# Swapping side chains on a minibinder for a PIN domain protein

The target is a PIN domain-containing protein from Microthrixaceae.

Target sequence: MRLLVDTHVWLWWLAGEPLSKKAADLVADPVNEVWLSSASVWEAAIKASLGKLDVPEGALDASLGFDELAIRWAHAEAVKELPLHHRDPFDRMIIAQAQVESMTIVTRDHQFDAYEVQLVAA

Starting binder: SSEEVKRLEKRLIIIIRLIKNLIKKIERDLKKNGTDEIAEEDKEQLEELLSKLKVTAELYIEALEEAQ

Here is the predicted structure of the unmutated complex.
């Protein structure tokens, strides 16, 4: 499977929160790919600059296990085809990337159910 | 291959973090409950993660030797 971790799950991961057993088993299996979007890193950077997020010690090392998913023109263009369920541009980018790249999103956000994308409950 | 070595290294980093986060949860639960009794499901998950760490480390060592 090609797994794309959403921003909130990634931040909880950095904060020391466990995943669900199912999500933990999937990300631990070396057969699977585990990706983190540049959109998530960008969102976190904005929140940190506003004083709304503290990045935990060791965050760099914990993030080295993820493959970086860059934002490409195909991803950005695909956002226009998404239904208008969300206003959050970072979540919309993650959904568009998952559709274009045929990835499964690891999330606890029930709002992602509204889109045509595969999900795993974190 | 060099790609296999990198893939397994990234997986070891993930597994180590999963174990660390589970241990933190166990410590919080023990403090909250005022007991040294670990939940059975957490013991089982920790054992599974430790086993997966060992298997993945063995695969990593094999991949390193093959890349020589």

Every structure and every effect on binding described here comes from a computer prediction, with nothing measured in a lab.

## N21F

Problem: True or false: N21F, in the binder's first helix, is predicted to cost it some binding.

Solution: True, predicted binding is lost. N21 hydrogen bonds to the backbone of target W13 and E17. Phenylalanine cannot make those bonds, and its ring meets only W13 and G16. Binder L18 and K25 also lose touch with target L19 and P18. The starting design remains the incumbent, the best so far.

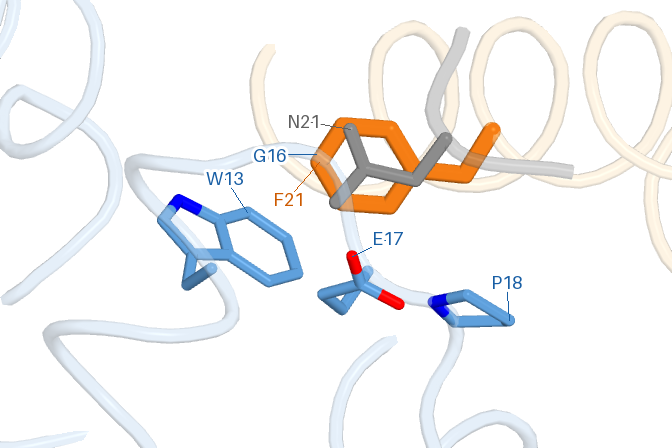
N21F near target W13, G16, E17 and P18, with the old side chain gray, the new one orange and target residues blue. Throughout, dashed lines are the polar contacts of just the one model drawn; the text counts only contacts that most of the models share.

## R17Q

Problem: Pick the right word for the R17Q mutant's predicted binding: stronger or weaker?

Solution: Neither; about equal. Glutamine gives up arginine's hydrogen bonds to the backbone of target W13 and L14 but still rests against W13 and A62. Those bonds appear dispensable. The incumbent stays.

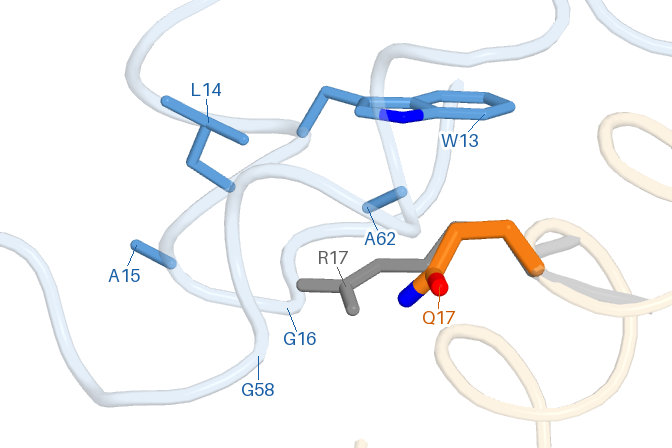
R17Q beside target W13, L14 and A62.

## R11K+I14L+R17Q+Q45H

Problem: Is predicted binding gained or reduced with R11K+I14L+R17Q+Q45H?

Solution: Gained. K11 keeps arginine's hydrogen bonds to the backbone of target V27, D29 and N32. L14 occupies the same hydrophobic patch as isoleucine, formed by target W13, V27, V34, G65 and F66. Q17 touches only W13, while H45, in the second helix, settles against target K21, which glutamine only grazed. No single swap can take the credit, and all four carry forward in the new incumbent.

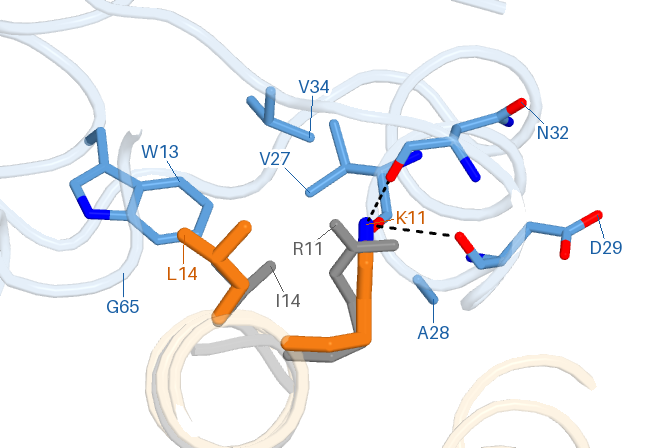
R11K and I14L among target W13, V27, D29, N32 and V34.

## N21F on the updated binder

Problem: True or false: making N21F in this incumbent would cost it some predicted binding.

Solution: False; it is predicted to gain binding. Asparagine's backbone bonds disappear again, but now the ring reaches target E17 and P18 as well as W13 and G16. Binder Q17 and K24 gain hydrogen bonds to the backbone of target A62 and A15, although binder L18 leaves target L19.

The swap that hurt earlier helps here, perhaps because the intervening changes let the ring lie more fully along the target's loop. F21 joins the incumbent.

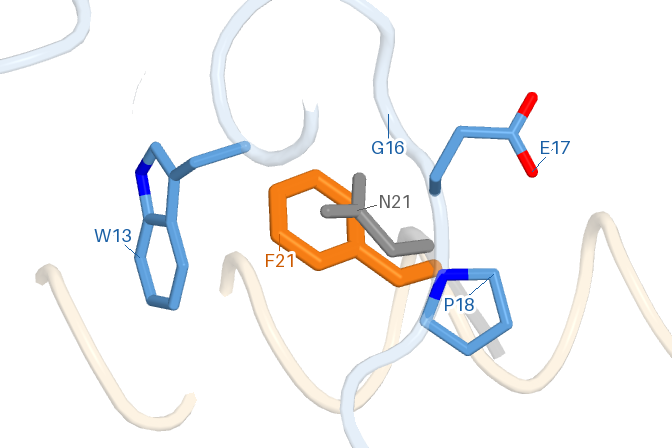
N21F alongside target W13, G16, E17 and P18.

## K11E

Problem: Is the K11E mutant predicted to bind more strongly or more weakly?

Solution: Much more weakly, and no reliable bound structure emerges. Binder K11 donates hydrogen bonds to the backbone of target V27, D29 and N32, where a helix runs into a loop. Carbonyl oxygens at a helix end welcome a positive charge. Glutamate cannot donate to them and is probably repelled.

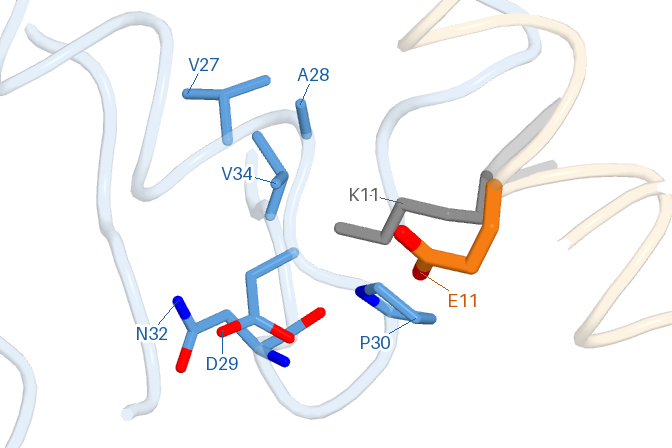
K11E near target V27, D29 and N32.

## K25Y

Problem: Does K25Y raise or reduce predicted binding?

Solution: It reduces it sharply, leaving the binder's placement uncertain. Binder K25 lies against target P18. Aromatic rings often stack well with proline, so this lone contact does not explain the size of the loss.

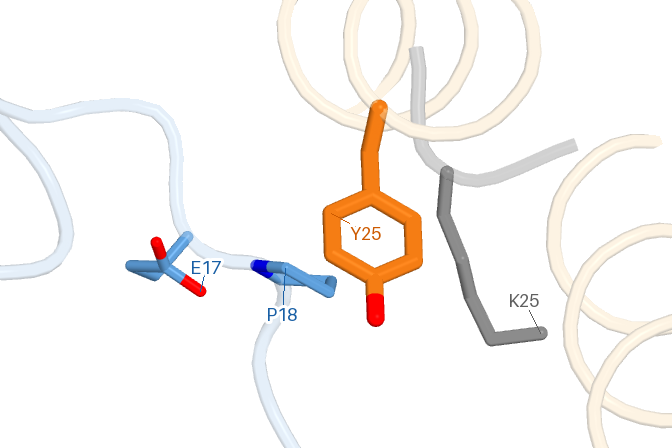
K25Y next to target E17 and P18.

## R7K+K11R+L14I+K52N

Problem: True or false: R7K+K11R+L14I+K52N would cost some predicted binding.

Solution: True, a great deal, and the complex cannot be modelled with confidence. R7K shortens the side chain that bonds to the backbone of target P30, and K52N alters one that just brushes target A28 and D29. R11 and I14 both fitted in the starting design, so even familiar, conservative swaps can fare badly in a new combination.

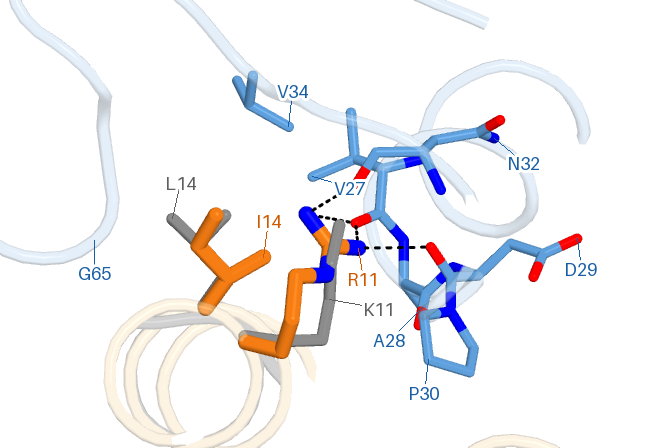
K11R and L14I among target V27, D29, N32 and V34.

## I13F+L18V+F21L+R28H

Problem: Stronger or weaker: which describes predicted binding for I13F+L18V+F21L+R28H?

Solution: Weaker. Binder F13 adds a contact with target A62, but the smaller V18 misses target A28, L21 misses target E17 and P18, and H28 loses arginine's salt bridge to E17. The Q17 bond to A62 goes too, as does the K11 contact with A28. Together, these losses likely outweigh the gain.

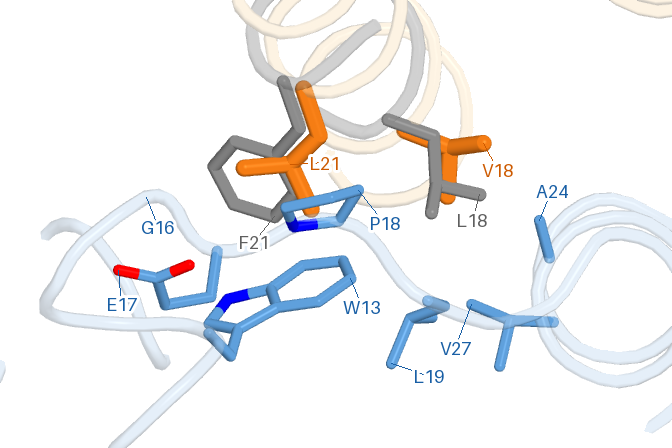
L18V and F21L near target W13, P18, A24 and V27.

## K10N

Problem: Is binding expected to be gained or reduced with K10N?

Solution: Reduced, by a wide margin. Asparagine still touches target G65, but lysine's salt bridge with target D67 becomes an ordinary hydrogen bond. Binder Q17 also loses its bond to target A62. Since this is a single swap, it suggests that lysine's charge and reach matter opposite D67.

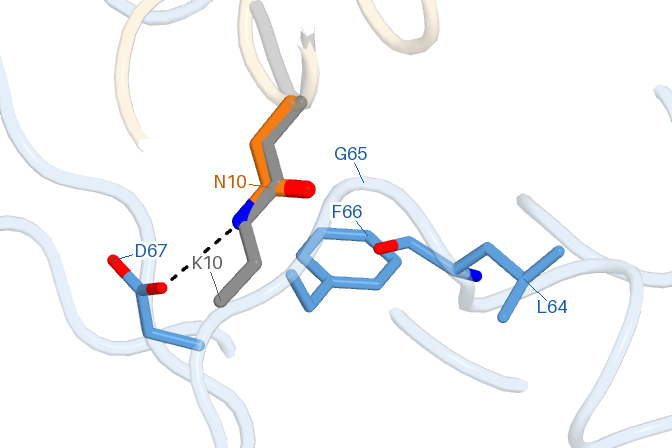
K10N beside target G65 and D67.

## L14I+F21N+H45F+E48S

Problem: True or false: the model expects L14I+F21N+H45F+E48S to give up some binding.

Solution: True, predicted binding drops. Binder I14 no longer reaches target W13, and N21 regains its backbone bonds but leaves target P18. In the second helix, F45 touches target K21 and A24 but cannot keep histidine's hydrogen bond to target D25. S48 removes a repulsion with D25, yet also gives up the salt bridge to K21. The blame cannot be pinned on any one swap.

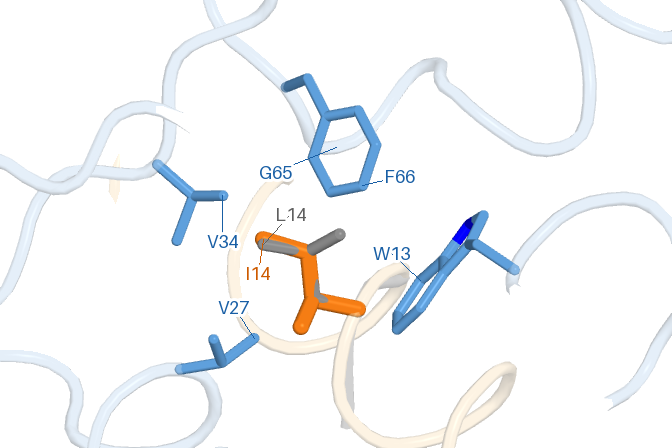
L14I within the patch of target W13, V27, V34, G65 and F66.

## L18F

Problem: Pick the word for the L18F mutant's modelled binding: stronger or weaker?

Solution: Weaker, and greatly so. Binder L18 nestles among target W13, A24, V27 and A28. The ring picks up target L19 but loses A28, while binder L14, Q17 and F21 lose contact with target V27, A62 and E17, respectively. The extra bulk probably nudges the helix out of its close fit.

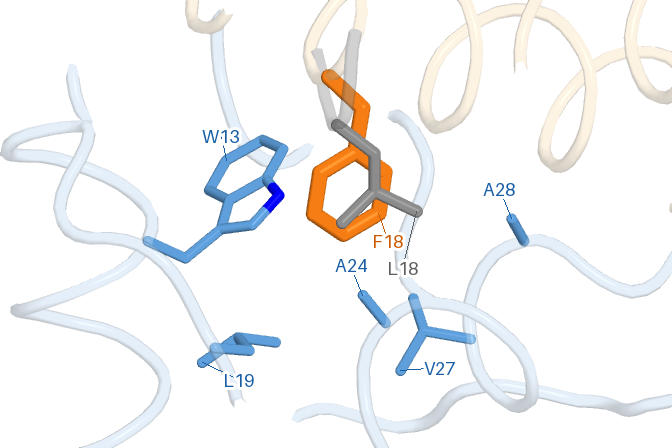
L18F among target W13, L19, A24, V27 and A28.

## K11Y+L14I+Q17F+L49M

Problem: Is predicted binding gained or reduced with K11Y+L14I+Q17F+L49M?

Solution: Heavily reduced, with no dependable docking. Y11 removes the charge facing the target's backbone, I14 reshapes a central hydrophobic contact, and F17 cannot hydrogen bond to target A62. L49 only skims target D25 and A28. Losing K11 is a plausible cause, though it is not isolated here.

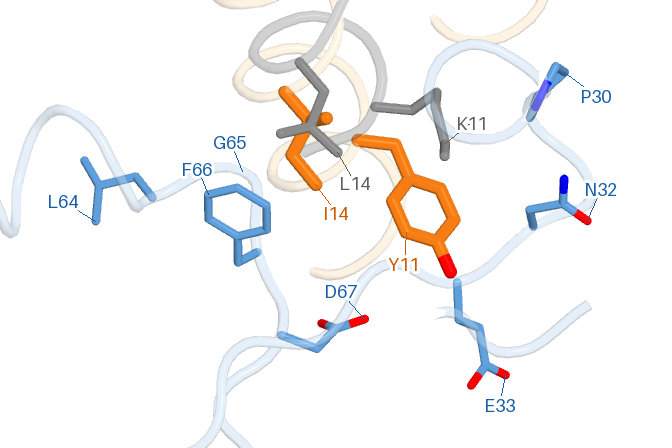
L14I and K11Y, overlaid on the earlier design's pose, near target P30, N32, G65 and F66.

## L14A

Problem: True or false: L14A would cost the binder some of its predicted binding.

Solution: True, and the predicted loss is large. Leucine fills the space between target W13, V27, V34, G65 and F66. Alanine's methyl group only grazes W13, V27 and G65, probably leaving a cavity at the heart of the interface. Binder K24 also loses its bond to target A15.

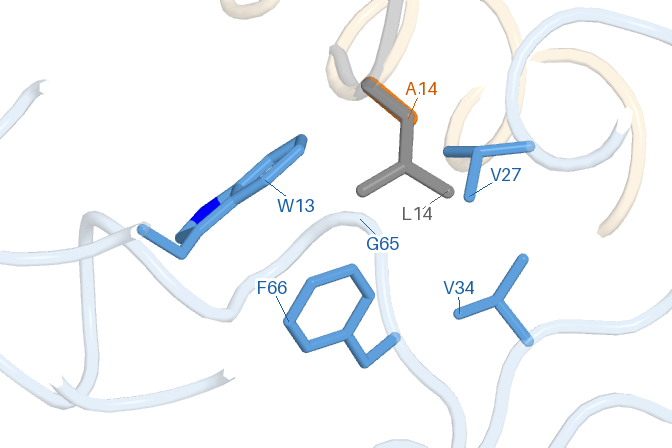
L14A facing target W13, V27, V34, G65 and F66.

## R7E+K11D+F21A+L59F

Problem: Does R7E+K11D+F21A+L59F make computed binding stronger or weaker?

Solution: Far weaker, and the model finds no convincing arrangement. R7E and K11D put acids where positive side chains bonded to the backbone of the target's loop around P30, echoing K11E. F21A strips away the ring covering target G16 to P18, while L59F enlarges a residue that hardly meets P30. Several of these could contribute.

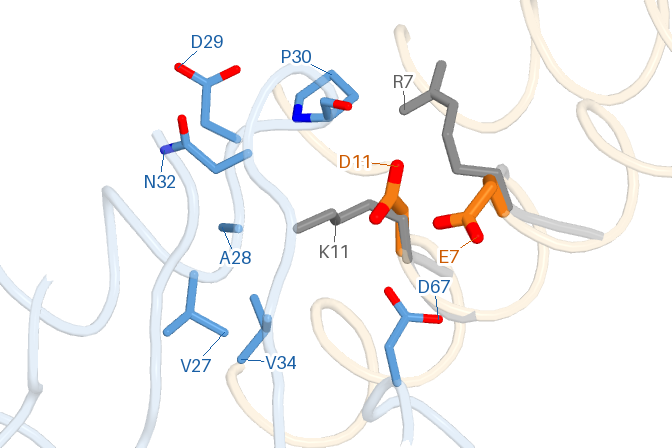
K11D and R7E, overlaid on the earlier design's pose, near target V27, D29, P30 and N32.

## K10Y+K11R+E48A+K52M

Problem: Does predicted binding rise or fall with K10Y+K11R+E48A+K52M?

Solution: It falls steeply. Y10 and A48 give up the salt bridges to target D67 and K21. R11 keeps the backbone bonds to target D29 and N32 but misses V27, and binder K24 loses its bond to target A15. M52 gains contact with target A28, D29 and P30, apparently too little to compensate. The result fits the lesson of K10N.

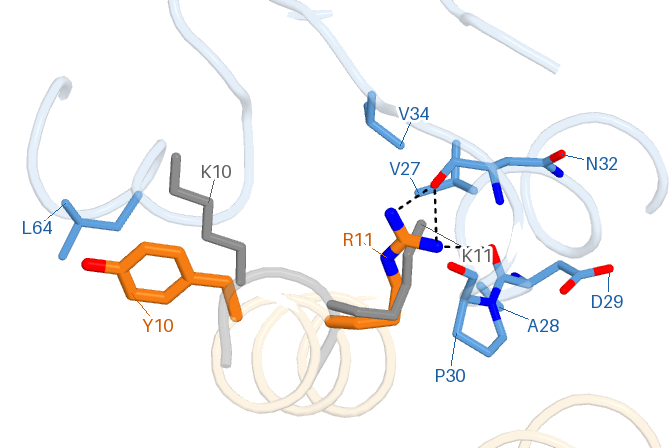
K11R and K10Y near target V27, D29, N32 and L64.

## R7H+L18I+L49R+L59F

Problem: True or false: R7H+L18I+L49R+L59F is predicted to sacrifice some binding.

Solution: True, a lot of it, and the predicted complex is unreliable. H7 may be too short to reach the backbone of target P30, and I18 branches closer to the helix in the snug site by target W13 and A24. L49 and L59 have little target contact, so replacing them might instead disturb the binder's own fold. The cause remains open.

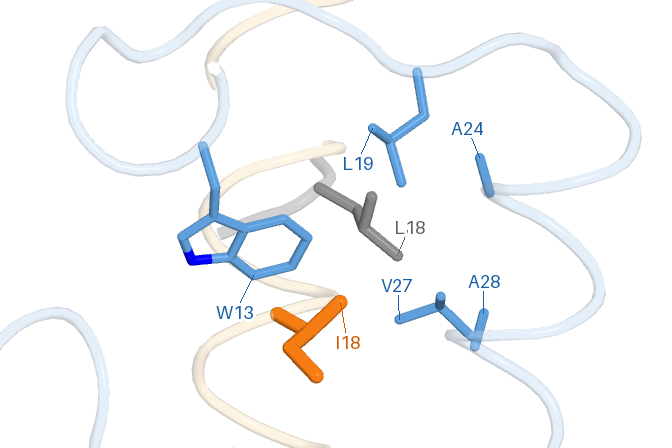
L18I, overlaid on the earlier design's pose, among target W13, A24, V27 and A28.

## R7A+K11Y+L14T+E48Q

Problem: Choose the word for predicted binding with R7A+K11Y+L14T+E48Q: stronger or weaker?

Solution: Much weaker, with no trustworthy binding position. A7 and Y11 remove the positive groups that grip the loop around target P30. T14 puts a small polar residue in the hydrophobic patch, and Q48 neutralizes the partner of target K21. Any of these could hurt.

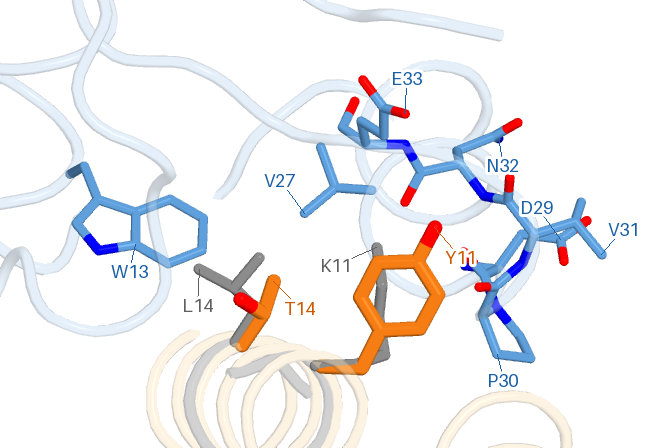
K11Y and L14T, overlaid on the earlier design's pose, near target W13, V27, D29 and N32.

## K25F+K43Q+K52A+E65K

Problem: Is modelled binding gained or reduced with K25F+K43Q+K52A+E65K?

Solution: Greatly reduced, and where the binder sits is unclear. Binder K43 and E65 have no lasting target contact, and K52 has very little. K25F places a ring by target P18, as K25Y did, which makes it a suspect, but the contacts offer no clear explanation.

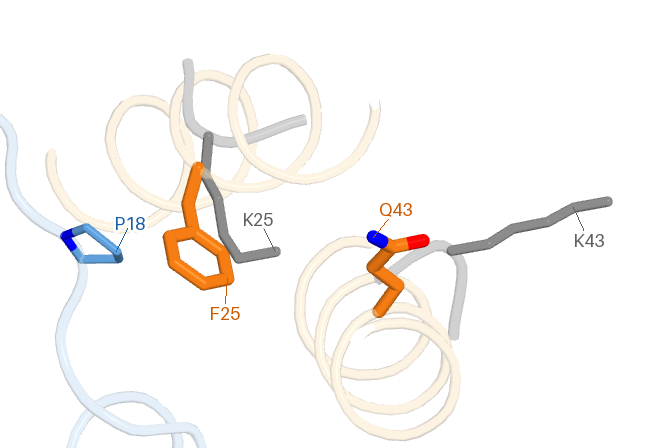
K25F and K43Q, with target P18 drawn.

## The final design

The best design overall carries R11K+I14L+R17Q+N21F+Q45H. It is predicted to bind far better than the starting design, and its interface is modelled with confidence.

Final binder: SSEEVKRLEKKLILIIQLIKFLIKKIERDLKKNGTDEIAEEDKEHLEELLSKLKVTAELYIEALEEAQ

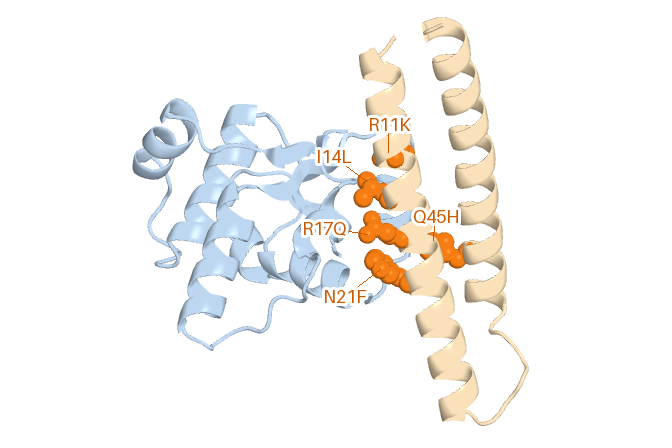
The final complex, with the target pale blue, the binder pale orange and side chains that differ from the start as orange spheres.

## What this target wants

The predictions favor a first helix with a well-fitted hydrophobic face. Binder L14 fills the patch around target W13, V27 and F66, and binder L18 sits by target A24 and A28. Leucine suits both, while alanine at 14 or phenylalanine at 18 is costly. Phenylalanine at 21 covers the target's G16 to P18 loop, but helps only once R11K+I14L+R17Q+Q45H is in place.

They also favor positive charges beside that face: binder K10 for target D67, and binder K11 for the backbone of target V27, D29 and N32. Binder R7, R28, H45 and E48 add polar contacts, though none is tested alone. Position 17 accepts arginine or glutamine in the starting design.

The swaps to avoid, by these predictions, are those that remove the charge at binder position 10, put an acid at 11, hollow out 14, crowd 18 or place an aromatic ring at 25.